# Design review: a minibinder for a bacterial peptidoglycan endopeptidase

The target is a bacterial peptidoglycan endopeptidase.

Target sequence: MAFDLQRVERFVGIPYDEQEFDCADFVAHVQRQLFEREVSLPHSRPRGTEGQAAMGELSKAYATPREGAPEDGDLVLMFELGQKRPSHAGVYFRLAHEDWVLHSNEKNGCSVLHRVRELGDWGLRVEGYYAWA

Starting binder sequence: QSEDLRRLRRVLRAFEGEGGRRFRRELREARREAGKQMREAIREFFEWLRERNGEDPEDDEYTEEELEKLDEYTAPVINAIKARRNELIEELLQ

Folding the sequences together gives this model.
């Protein structure tokens, strides 16, 4: 199913909460709502700084590195400025002939939709794209 | 926690209506301006970092002082967009 910018933007502005709705919870929400994909995250997983430092390891239970070009809905792992390991997660979309990431983090306080080429303006860099299991 | 989750659920429900379209349009406009400001804030941080260390950054390894400085440069932009978002959410929930 093809997505357009208007449909994806409906997920922009949803509040971030470190304990109840962090970047990983947001990604799972998008998968459920747009892709009918159930992503059941561990209830007791670490949160905050510790949880973000574990984001790459957490993702291994749900997704594997994408071979070739990313596809709509793929997991995007990112480096936040000042971090050595992938610490942030989002959802990839190809919209209007551009690459986009839909994601939510503490600094923005809510979900946002960024062009991949603009992530650097927000201190983010793509580590890689991952296909859901 | 309970109140945050309840508020989140209200926001998710409100996003489905006509108010959600207005909210997203207004937030997009605010974020476009914030993006310009954030890019400048990050550039200023890297200039400060280069002057402090005498060289370009080698990797993403930063000291506590450097991370605090990054927060200092970026906080005004982040606080402004958060304030605007909160304003728009209150309007959405009315």
């Amino acid at each position: 199913m093809a997505f357009d910018l208007q449909r994806v933007e409906r997920f922009v502005g949803i509040p971030y909460d470190e304990q109840e709705f962090d970047c990983a919870d947001f990604v799972a929400h998008v998968q459920r709502q747009l892709f009918e994909r159930e992503v059941s995250l561990p209830h007791s997983r670490p949160r905050g700084t510790e949880g973000q430092a574990a984001m790459g390891e957490l993702s291994k239970a749900y997704a594997t590195p994408r071979e070739g070009a990313p596809e709509d809905g793929d997991l995007v792992l990112m480096f936040e400025l000042g971090q050595k390991r992938p610490s942030h997660a989002g959802v990839y979309f190809r919209l209007a002939h551009e690459d986009w990431v839909l994601h939510s983090n503490e600094k923005n306080g809510c979900s946002v939709l960024h062009r991949v080429r603009e992530l650097g303006d927000w201190g983010l860099r793509v580590e890689g794209y991952y296909a859901w299991a | 926690q309970s109140e945050d989750l309840r508020r989140l659920r209200r926001v998710l429900r409100a996003f489905e209506g006509e108010g959600g379209r207005r909210f997203r349009r207004e937030l997009r406009e605010a974020r476009r301006e914030a993006g310009k400001q954030m890019r400048e804030a990050i550039r200023e941080f890297f200039e400060w970092l280069r002057e402090r260390n005498g060289e370009d950054p080698e990797d993403d390894e930063y000291t506590e002082e450097e991370l605090e400085k990054l927060d200092e440069y970026t906080a005004p932009v982040i606080n402004a967009i958060k304030a605007r978002r909160n304003e728009l959410i209150e309007e959405l929930l009315q």

All structures and outcomes here are computed predictions, and none has been tested by experiment.

## Arg39 to Gln

Against the starting design, which is the first baseline, Arg39 to Gln is predicted to give a poorer binder. Arg39, in binder helix 2, forms a salt bridge with target Asp121. Neutral glutamine cannot supply that charge pairing, a likely reason for the loss, although the variant has no reliable pose to inspect.

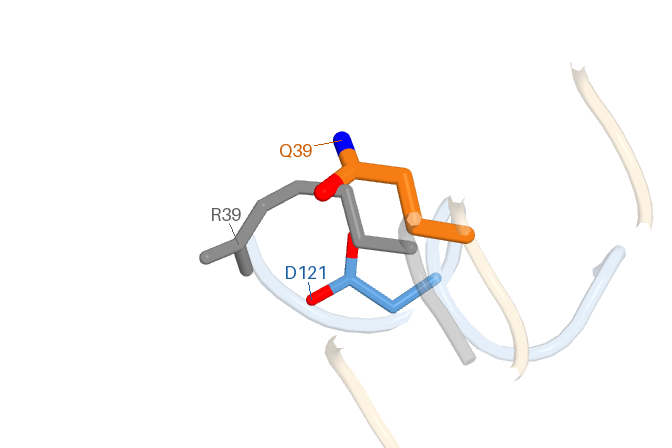
Arg39 to Gln, with the old side chain in gray, the new one in orange and target Asp121 in blue. Each close-up shows one of several predicted models, with close polar atoms joined by dashes; the text counts only contacts that most of the models share.

## Asp60 to Asn

Asp60 to Asn hardly moves predicted binding and is not kept. This binder loop residue trades a salt bridge with target Arg125 for hydrogen bonds to the target backbone at Glu80 and Gln83, plus contact with Leu81. The gains may offset the loss.

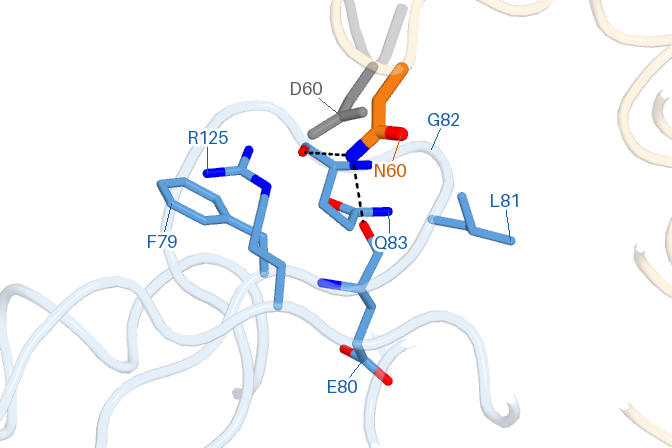
Asp60 to Asn, with target Glu80, Leu81, Gln83 and Arg125.

## Gln1 to Leu

Per the model, Gln1 to Leu probably leaves recognition of the target intact, and the baseline stands. The binder's first residue has no lasting target contact, so it seems to have little to lose. Where the leucine sits is uncertain.

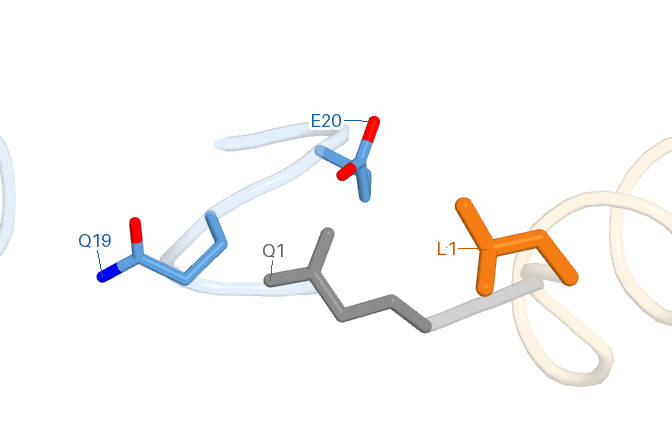
Gln1 to Leu, laid onto the earlier design's pose, with target Gln19 and Glu20.

## Leu8 to Met

With Leu8 to Met, modelled binding strength seems lower than for the baseline. Leu8, in binder helix 1, rests against target Phe21. Methionine is also hydrophobic, but its longer, more flexible chain may fit the ring less well. No dependable pose is available to check this.

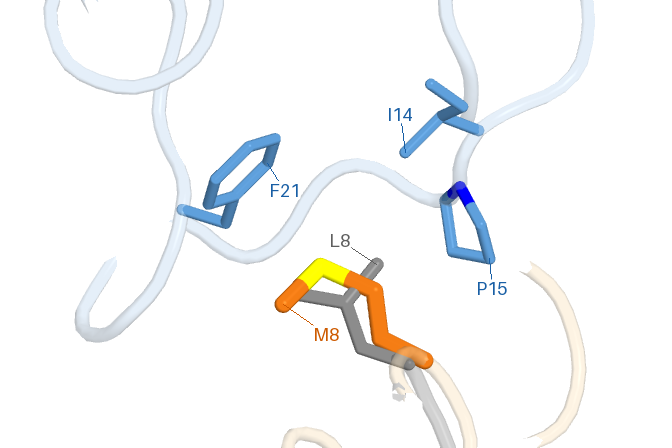
Leu8 to Met, with target Ile14, Pro15 and Phe21.

## Glu61 to Tyr

Against the baseline, Glu61 to Tyr is predicted to leave binding about the same, so glutamate stays. Both side chains lie against target Lys84 from the binder's loop, which suggests that this contact depends little on charge or aromatic character.

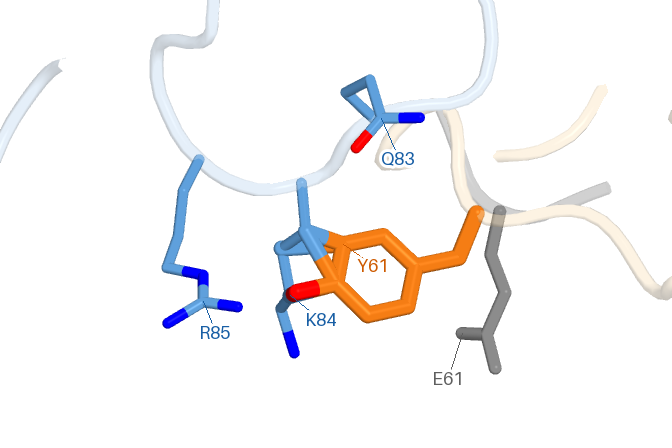
Glu61 to Tyr, with target Gln83, Lys84 and Arg85.

## Glu16 to Leu

Glu16 to Leu impairs predicted binding to the target. Glu16, in binder helix 1, makes a salt bridge with target Arg10. The variant cannot be placed with confidence, but leucine has no charge to offer the arginine, which may account for the decline.

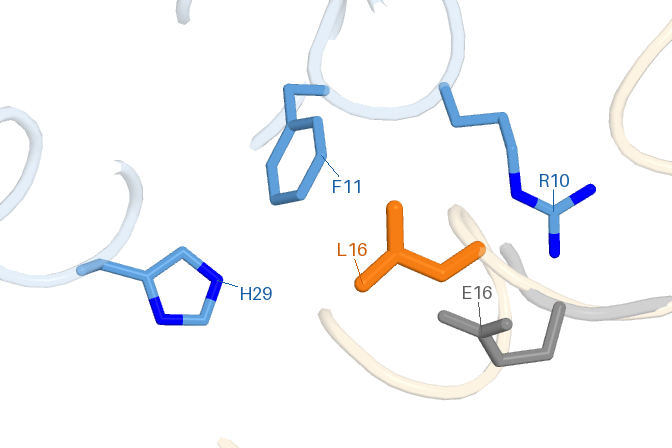
Glu16 to Leu, with target Arg10, Phe11 and His29.

## Met38 to Val

Per the model, Met38 to Val probably impairs recognition of the target. Met38 reaches from binder helix 2 to the ring of target Trp122. Valine is shorter, and its branching next to the backbone suits a helix less well. Either could matter, and the variant's pose is unresolved.

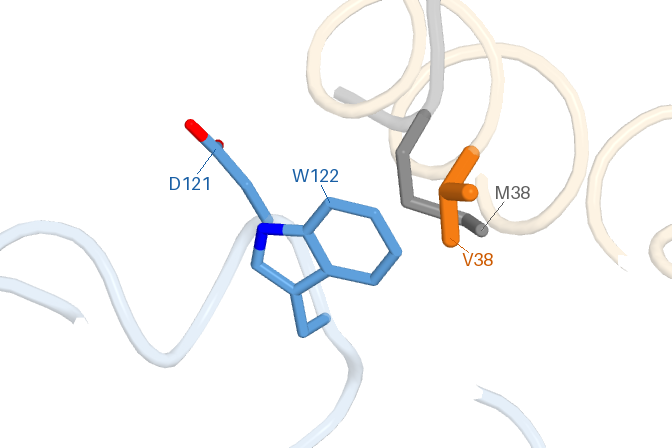
Met38 to Val, with target Asp121 and Trp122.

## Arg31 to Lys

For Arg31 to Lys, computed binding strength seems lower than for the baseline. Arg31, in binder helix 2, hydrogen-bonds to target Asn108 and leans on target Val112. Lysine keeps the positive charge but yields no trustworthy pose, so charge alone appears insufficient here.

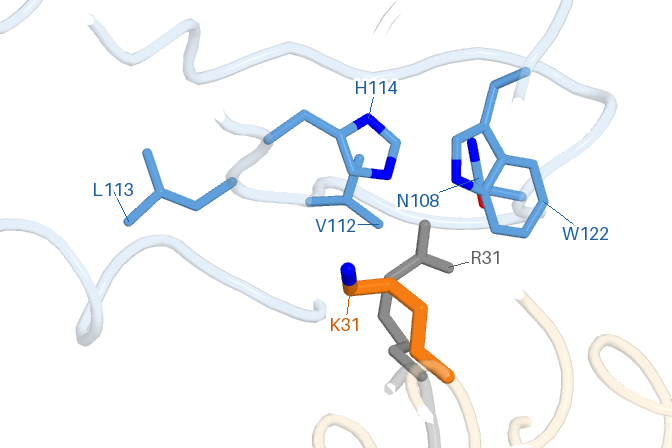
Arg31 to Lys, with target Asn108, Val112 and Trp122.

## Arg31 to Met

Against the baseline, Arg31 to Met is predicted to give a better binder, and it is carried forward. Methionine gives up the hydrogen bond and nestles among target Asn108, Val112 and Trp122. Together with the lysine result, this suggests a largely nonpolar patch that prefers an uncharged side chain.

Elsewhere, binder Ile42 gains contact with target Leu81, binder Ile81 meets target Trp122, and the backbones of binder Tyr62 and target Gly82 form a hydrogen bond. Binder Lys82 loses its hydrogen bond to the backbone of target Glu106.

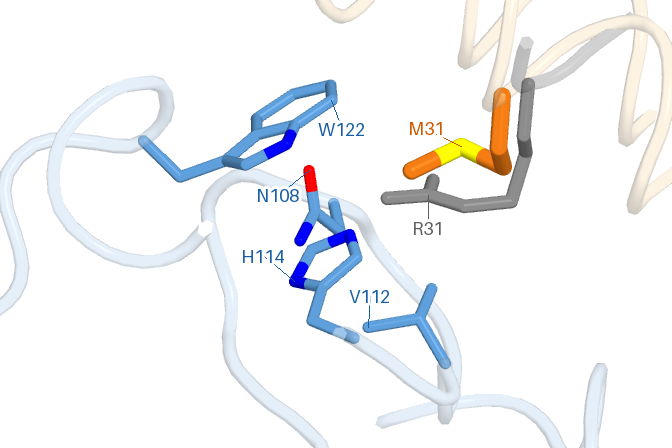
Arg31 to Met, with target Asn108, Val112 and Trp122.

## Arg24 to Trp

Arg24 to Trp sharply impairs predicted binding relative to the new baseline. Arg24, in binder helix 2, lies against target Arg10 despite their like charges. Tryptophan removes that apparent repulsion, yet the variant finds no convincing pose, and the contacts leave the loss unexplained.

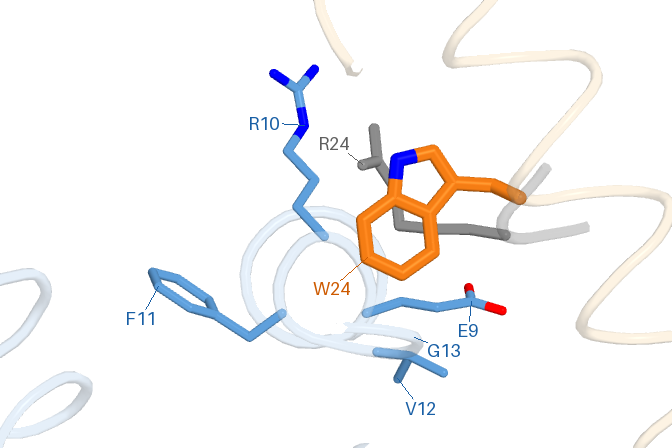
Arg24 to Trp, with target Glu9, Arg10, Val12 and Gly13.

## Arg24 to Asn

Per the model, Arg24 to Asn probably impairs recognition severely. The pose is again uncertain, so the fate of the contact with target Arg10 is unknown. Since a small polar residue also does badly, the bulk of tryptophan is unlikely to be the whole problem.

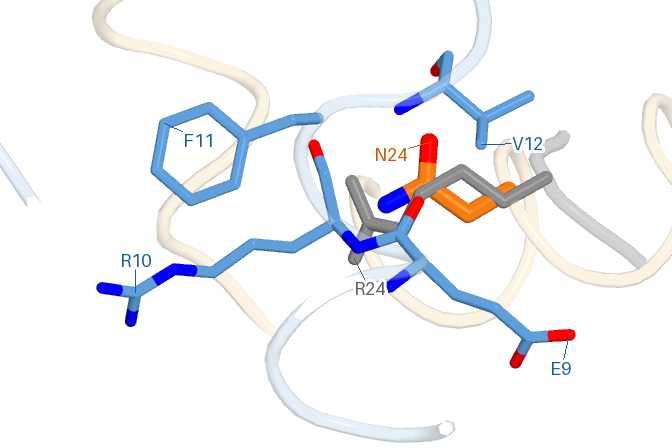
Arg24 to Asn, with target Glu9, Arg10, Phe11 and Val12.

## Arg85 to Asn

With Arg85 to Asn, predicted binding strength seems lower than for the baseline. Arg85, in binder helix 3, covers target Gly109 and Cys110 and hydrogen-bonds to the Gly109 backbone. Asparagine keeps only the Cys110 contact, probably for lack of reach.

The backbone bond between binder Tyr62 and target Gly82 also disappears. Binder Asp60 and Glu61 gain salt bridges with target Arg125 and Lys84 respectively, but these apparently do not compensate.

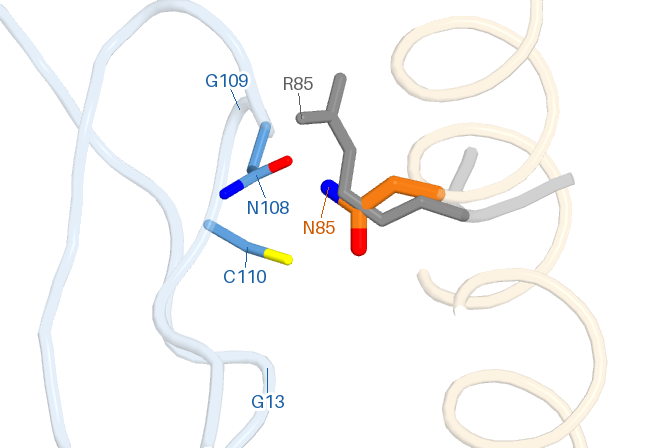
Arg85 to Asn, with target Asn108, Gly109 and Cys110.

## Phe23 to Tyr

Against the baseline, Phe23 to Tyr is predicted to give a better binder, and it joins Met31 in the baseline. The ring, in binder helix 2, still sits on target Gly13 and now hydrogen-bonds to its backbone. Glycine leaves its backbone accessible, so the added hydroxyl plausibly gains a partner without disturbing the fit.

Binder Lys82 also gains a salt bridge with target Glu106, while binder Ile42 loses touch with target Leu81.

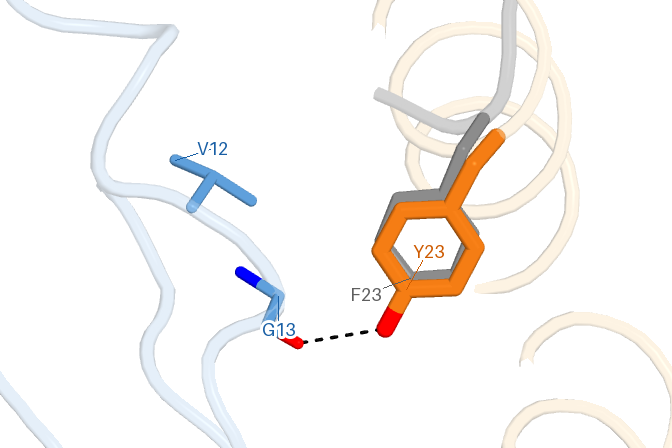
Phe23 to Tyr, with target Val12 and Gly13.

## Arg24 to Glu

Arg24 to Glu greatly impairs predicted binding. Glutamate keeps the contact with target Arg10 and adds a salt bridge to it, which would normally look favorable. Binder Phe15 gains a backbone hydrogen bond with Arg10 too, although binder Arg21 now brings a like charge close to it.

These contacts do not explain so large a loss. With aromatic, polar and acidic replacements all faring badly, Arg24 seems to have a role that its target contacts do not reveal.

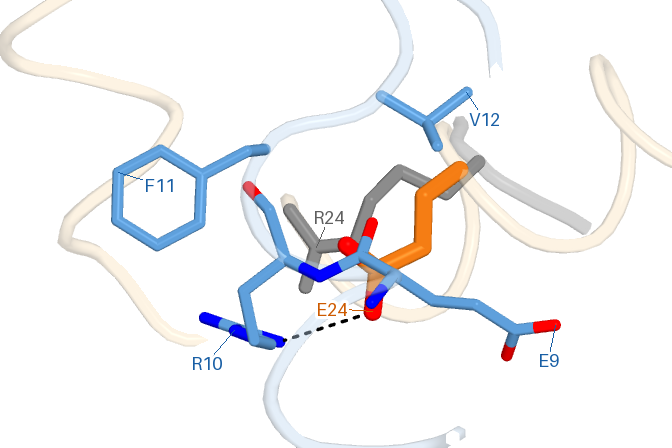
Arg24 to Glu, with target Glu9, Arg10, Phe11 and Val12.

## Ala34 to Gln

Per the model, Ala34 to Gln probably leaves recognition intact, and it is not adopted. Alanine, in binder helix 2, only grazes target Trp122, and the longer glutamine does no more. New contacts from binder Leu8 to target Pro15 and from binder Ile81 to target Asn108 bring no evident benefit.

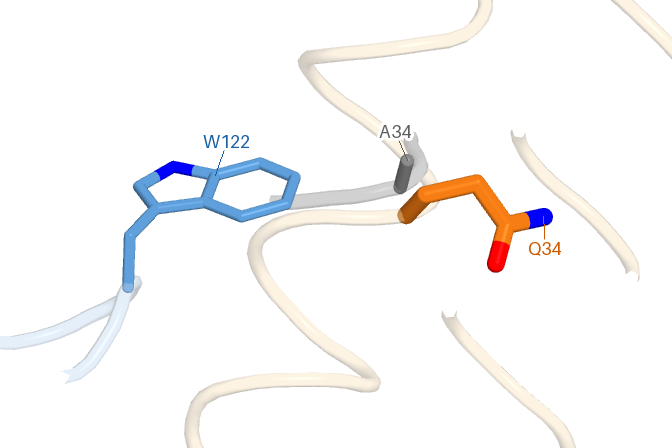
Ala34 to Gln, with target Trp122.

## Met38 to Val, with Met31 and Tyr23 present

For Met38 to Val in this background, modelled binding strength seems lower than for the baseline. This time valine can be placed, and it still touches target Trp122. Merely touching the ring therefore seems insufficient, and the longer methionine may cover it better.

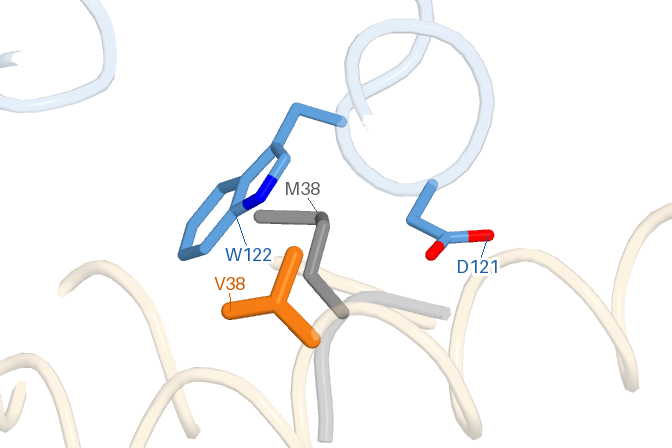
Met38 to Val, with target Asp121 and Trp122.

## Leu8 to Phe

Against the baseline, Leu8 to Phe is predicted to give a poorer binder. Phenylalanine keeps the contact with target Phe21 and adds target Ile14, while binder Leu67 meets target Gly82. These added contacts do not account for the decline. As methionine also loses ground, the site may prefer leucine's particular shape.

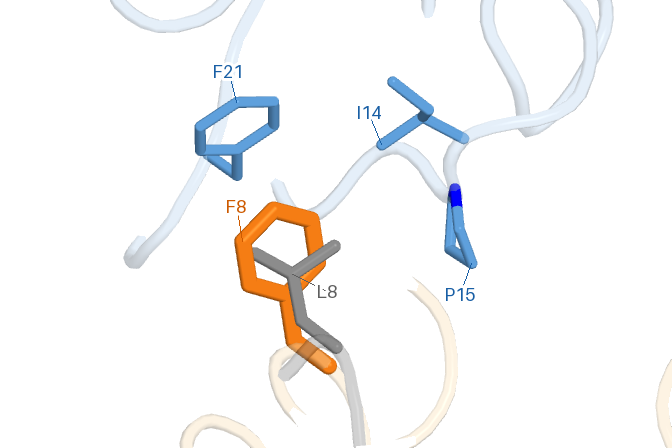
Leu8 to Phe, with target Ile14, Pro15 and Phe21.

## Gly35 to Arg

Gly35 to Arg greatly improves predicted binding and enters the baseline. Glycine, in binder helix 2, only brushes target Asp121 and Trp122. Arginine lies against both, reaches target Glu118, and forms salts bridges with Glu118 and Asp121. It probably fills open space while matching an acidic patch, and replacing glycine may also steady the helix.

Binder Ile42 regains contact with target Leu81, and binder Ile81 picks up target Asn108.

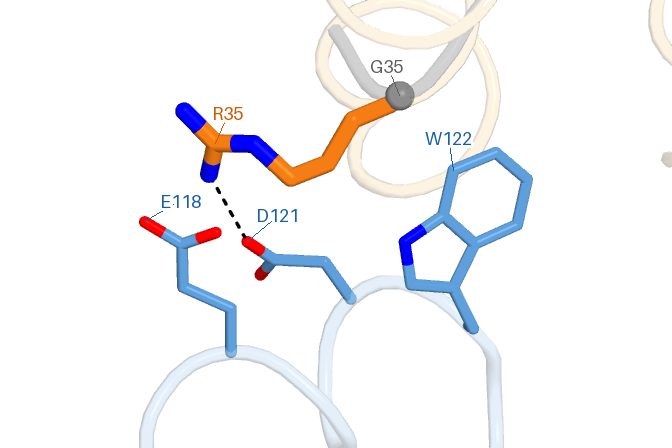
Gly35 to Arg, with target Glu118, Asp121 and Trp122.

## Phe46 to Leu

Per the model, Phe46 to Leu probably leaves recognition intact, and the baseline keeps phenylalanine. Phe46, in binder helix 2, touches target Leu81, whereas leucine makes no consistent target contact. Binder Asp59 also loses its salt bridge with target Arg125, so both interactions seem dispensable here.

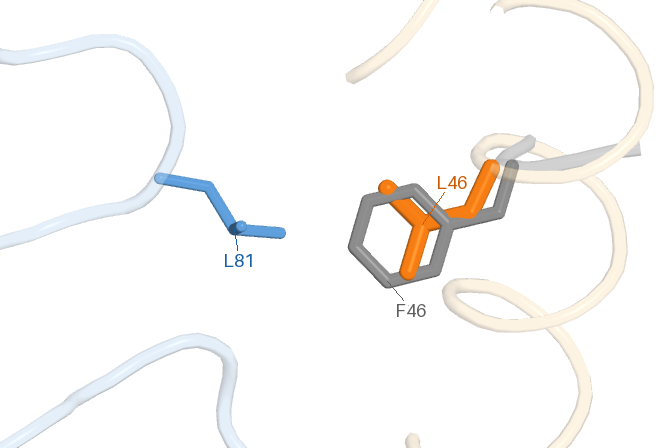
Phe46 to Leu, with target Leu81.

## Phe23 to Tyr, Arg31 to Met and Gly35 to Arg together

The best design of the series carries these three edits. It is predicted to bind far better than the start, with a confidently modelled interface.

Final binder sequence: QSEDLRRLRRVLRAFEGEGGRRYRRELREAMREARKQMREAIREFFEWLRERNGEDPEDDEYTEEELEKLDEYTAPVINAIKARRNELIEELLQ

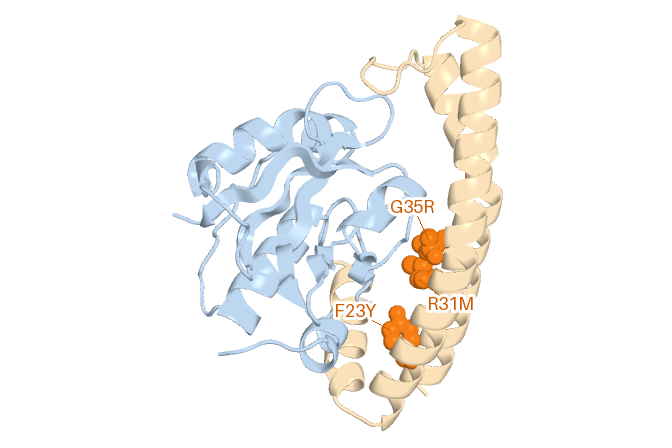
The whole final complex, with the target in pale blue, the binder in pale orange and the side chains that differ from the start as orange spheres.

The predictions favor a binder whose helix 2 surrounds target Trp122 with long side chains. Binder Met31 suits the patch at target Asn108 and Val112, and binder Met38 suits the tryptophan itself. Arginines at binder positions 35 and 39 pair with target Asp121, the former also with Glu118. Further along the same helix, tyrosine at position 23 offers target Gly13 both a ring and a hydrogen bond.

On the other helices, the predictions favor binder Leu8 against target Phe21 and a long hydrogen-bond donor, binder Arg85, at the backbone of target Gly109. Glutamate is preferred to leucine at binder position 16, although its starting salt bridge is absent from the final interface. Binder positions 1, 34, 46, 60 and 61 tolerate the one edit tried at each, without benefit.

The predictions disfavor shortening binder Met38 or Arg85, neutralizing Arg39, putting lysine at position 31, or exchanging Leu8 for methionine or phenylalanine. Above all, they favor keeping binder Arg24 despite its like-charged neighbor, target Arg10: every replacement tried is predicted to bind far worse, even the one that forms a salt bridge.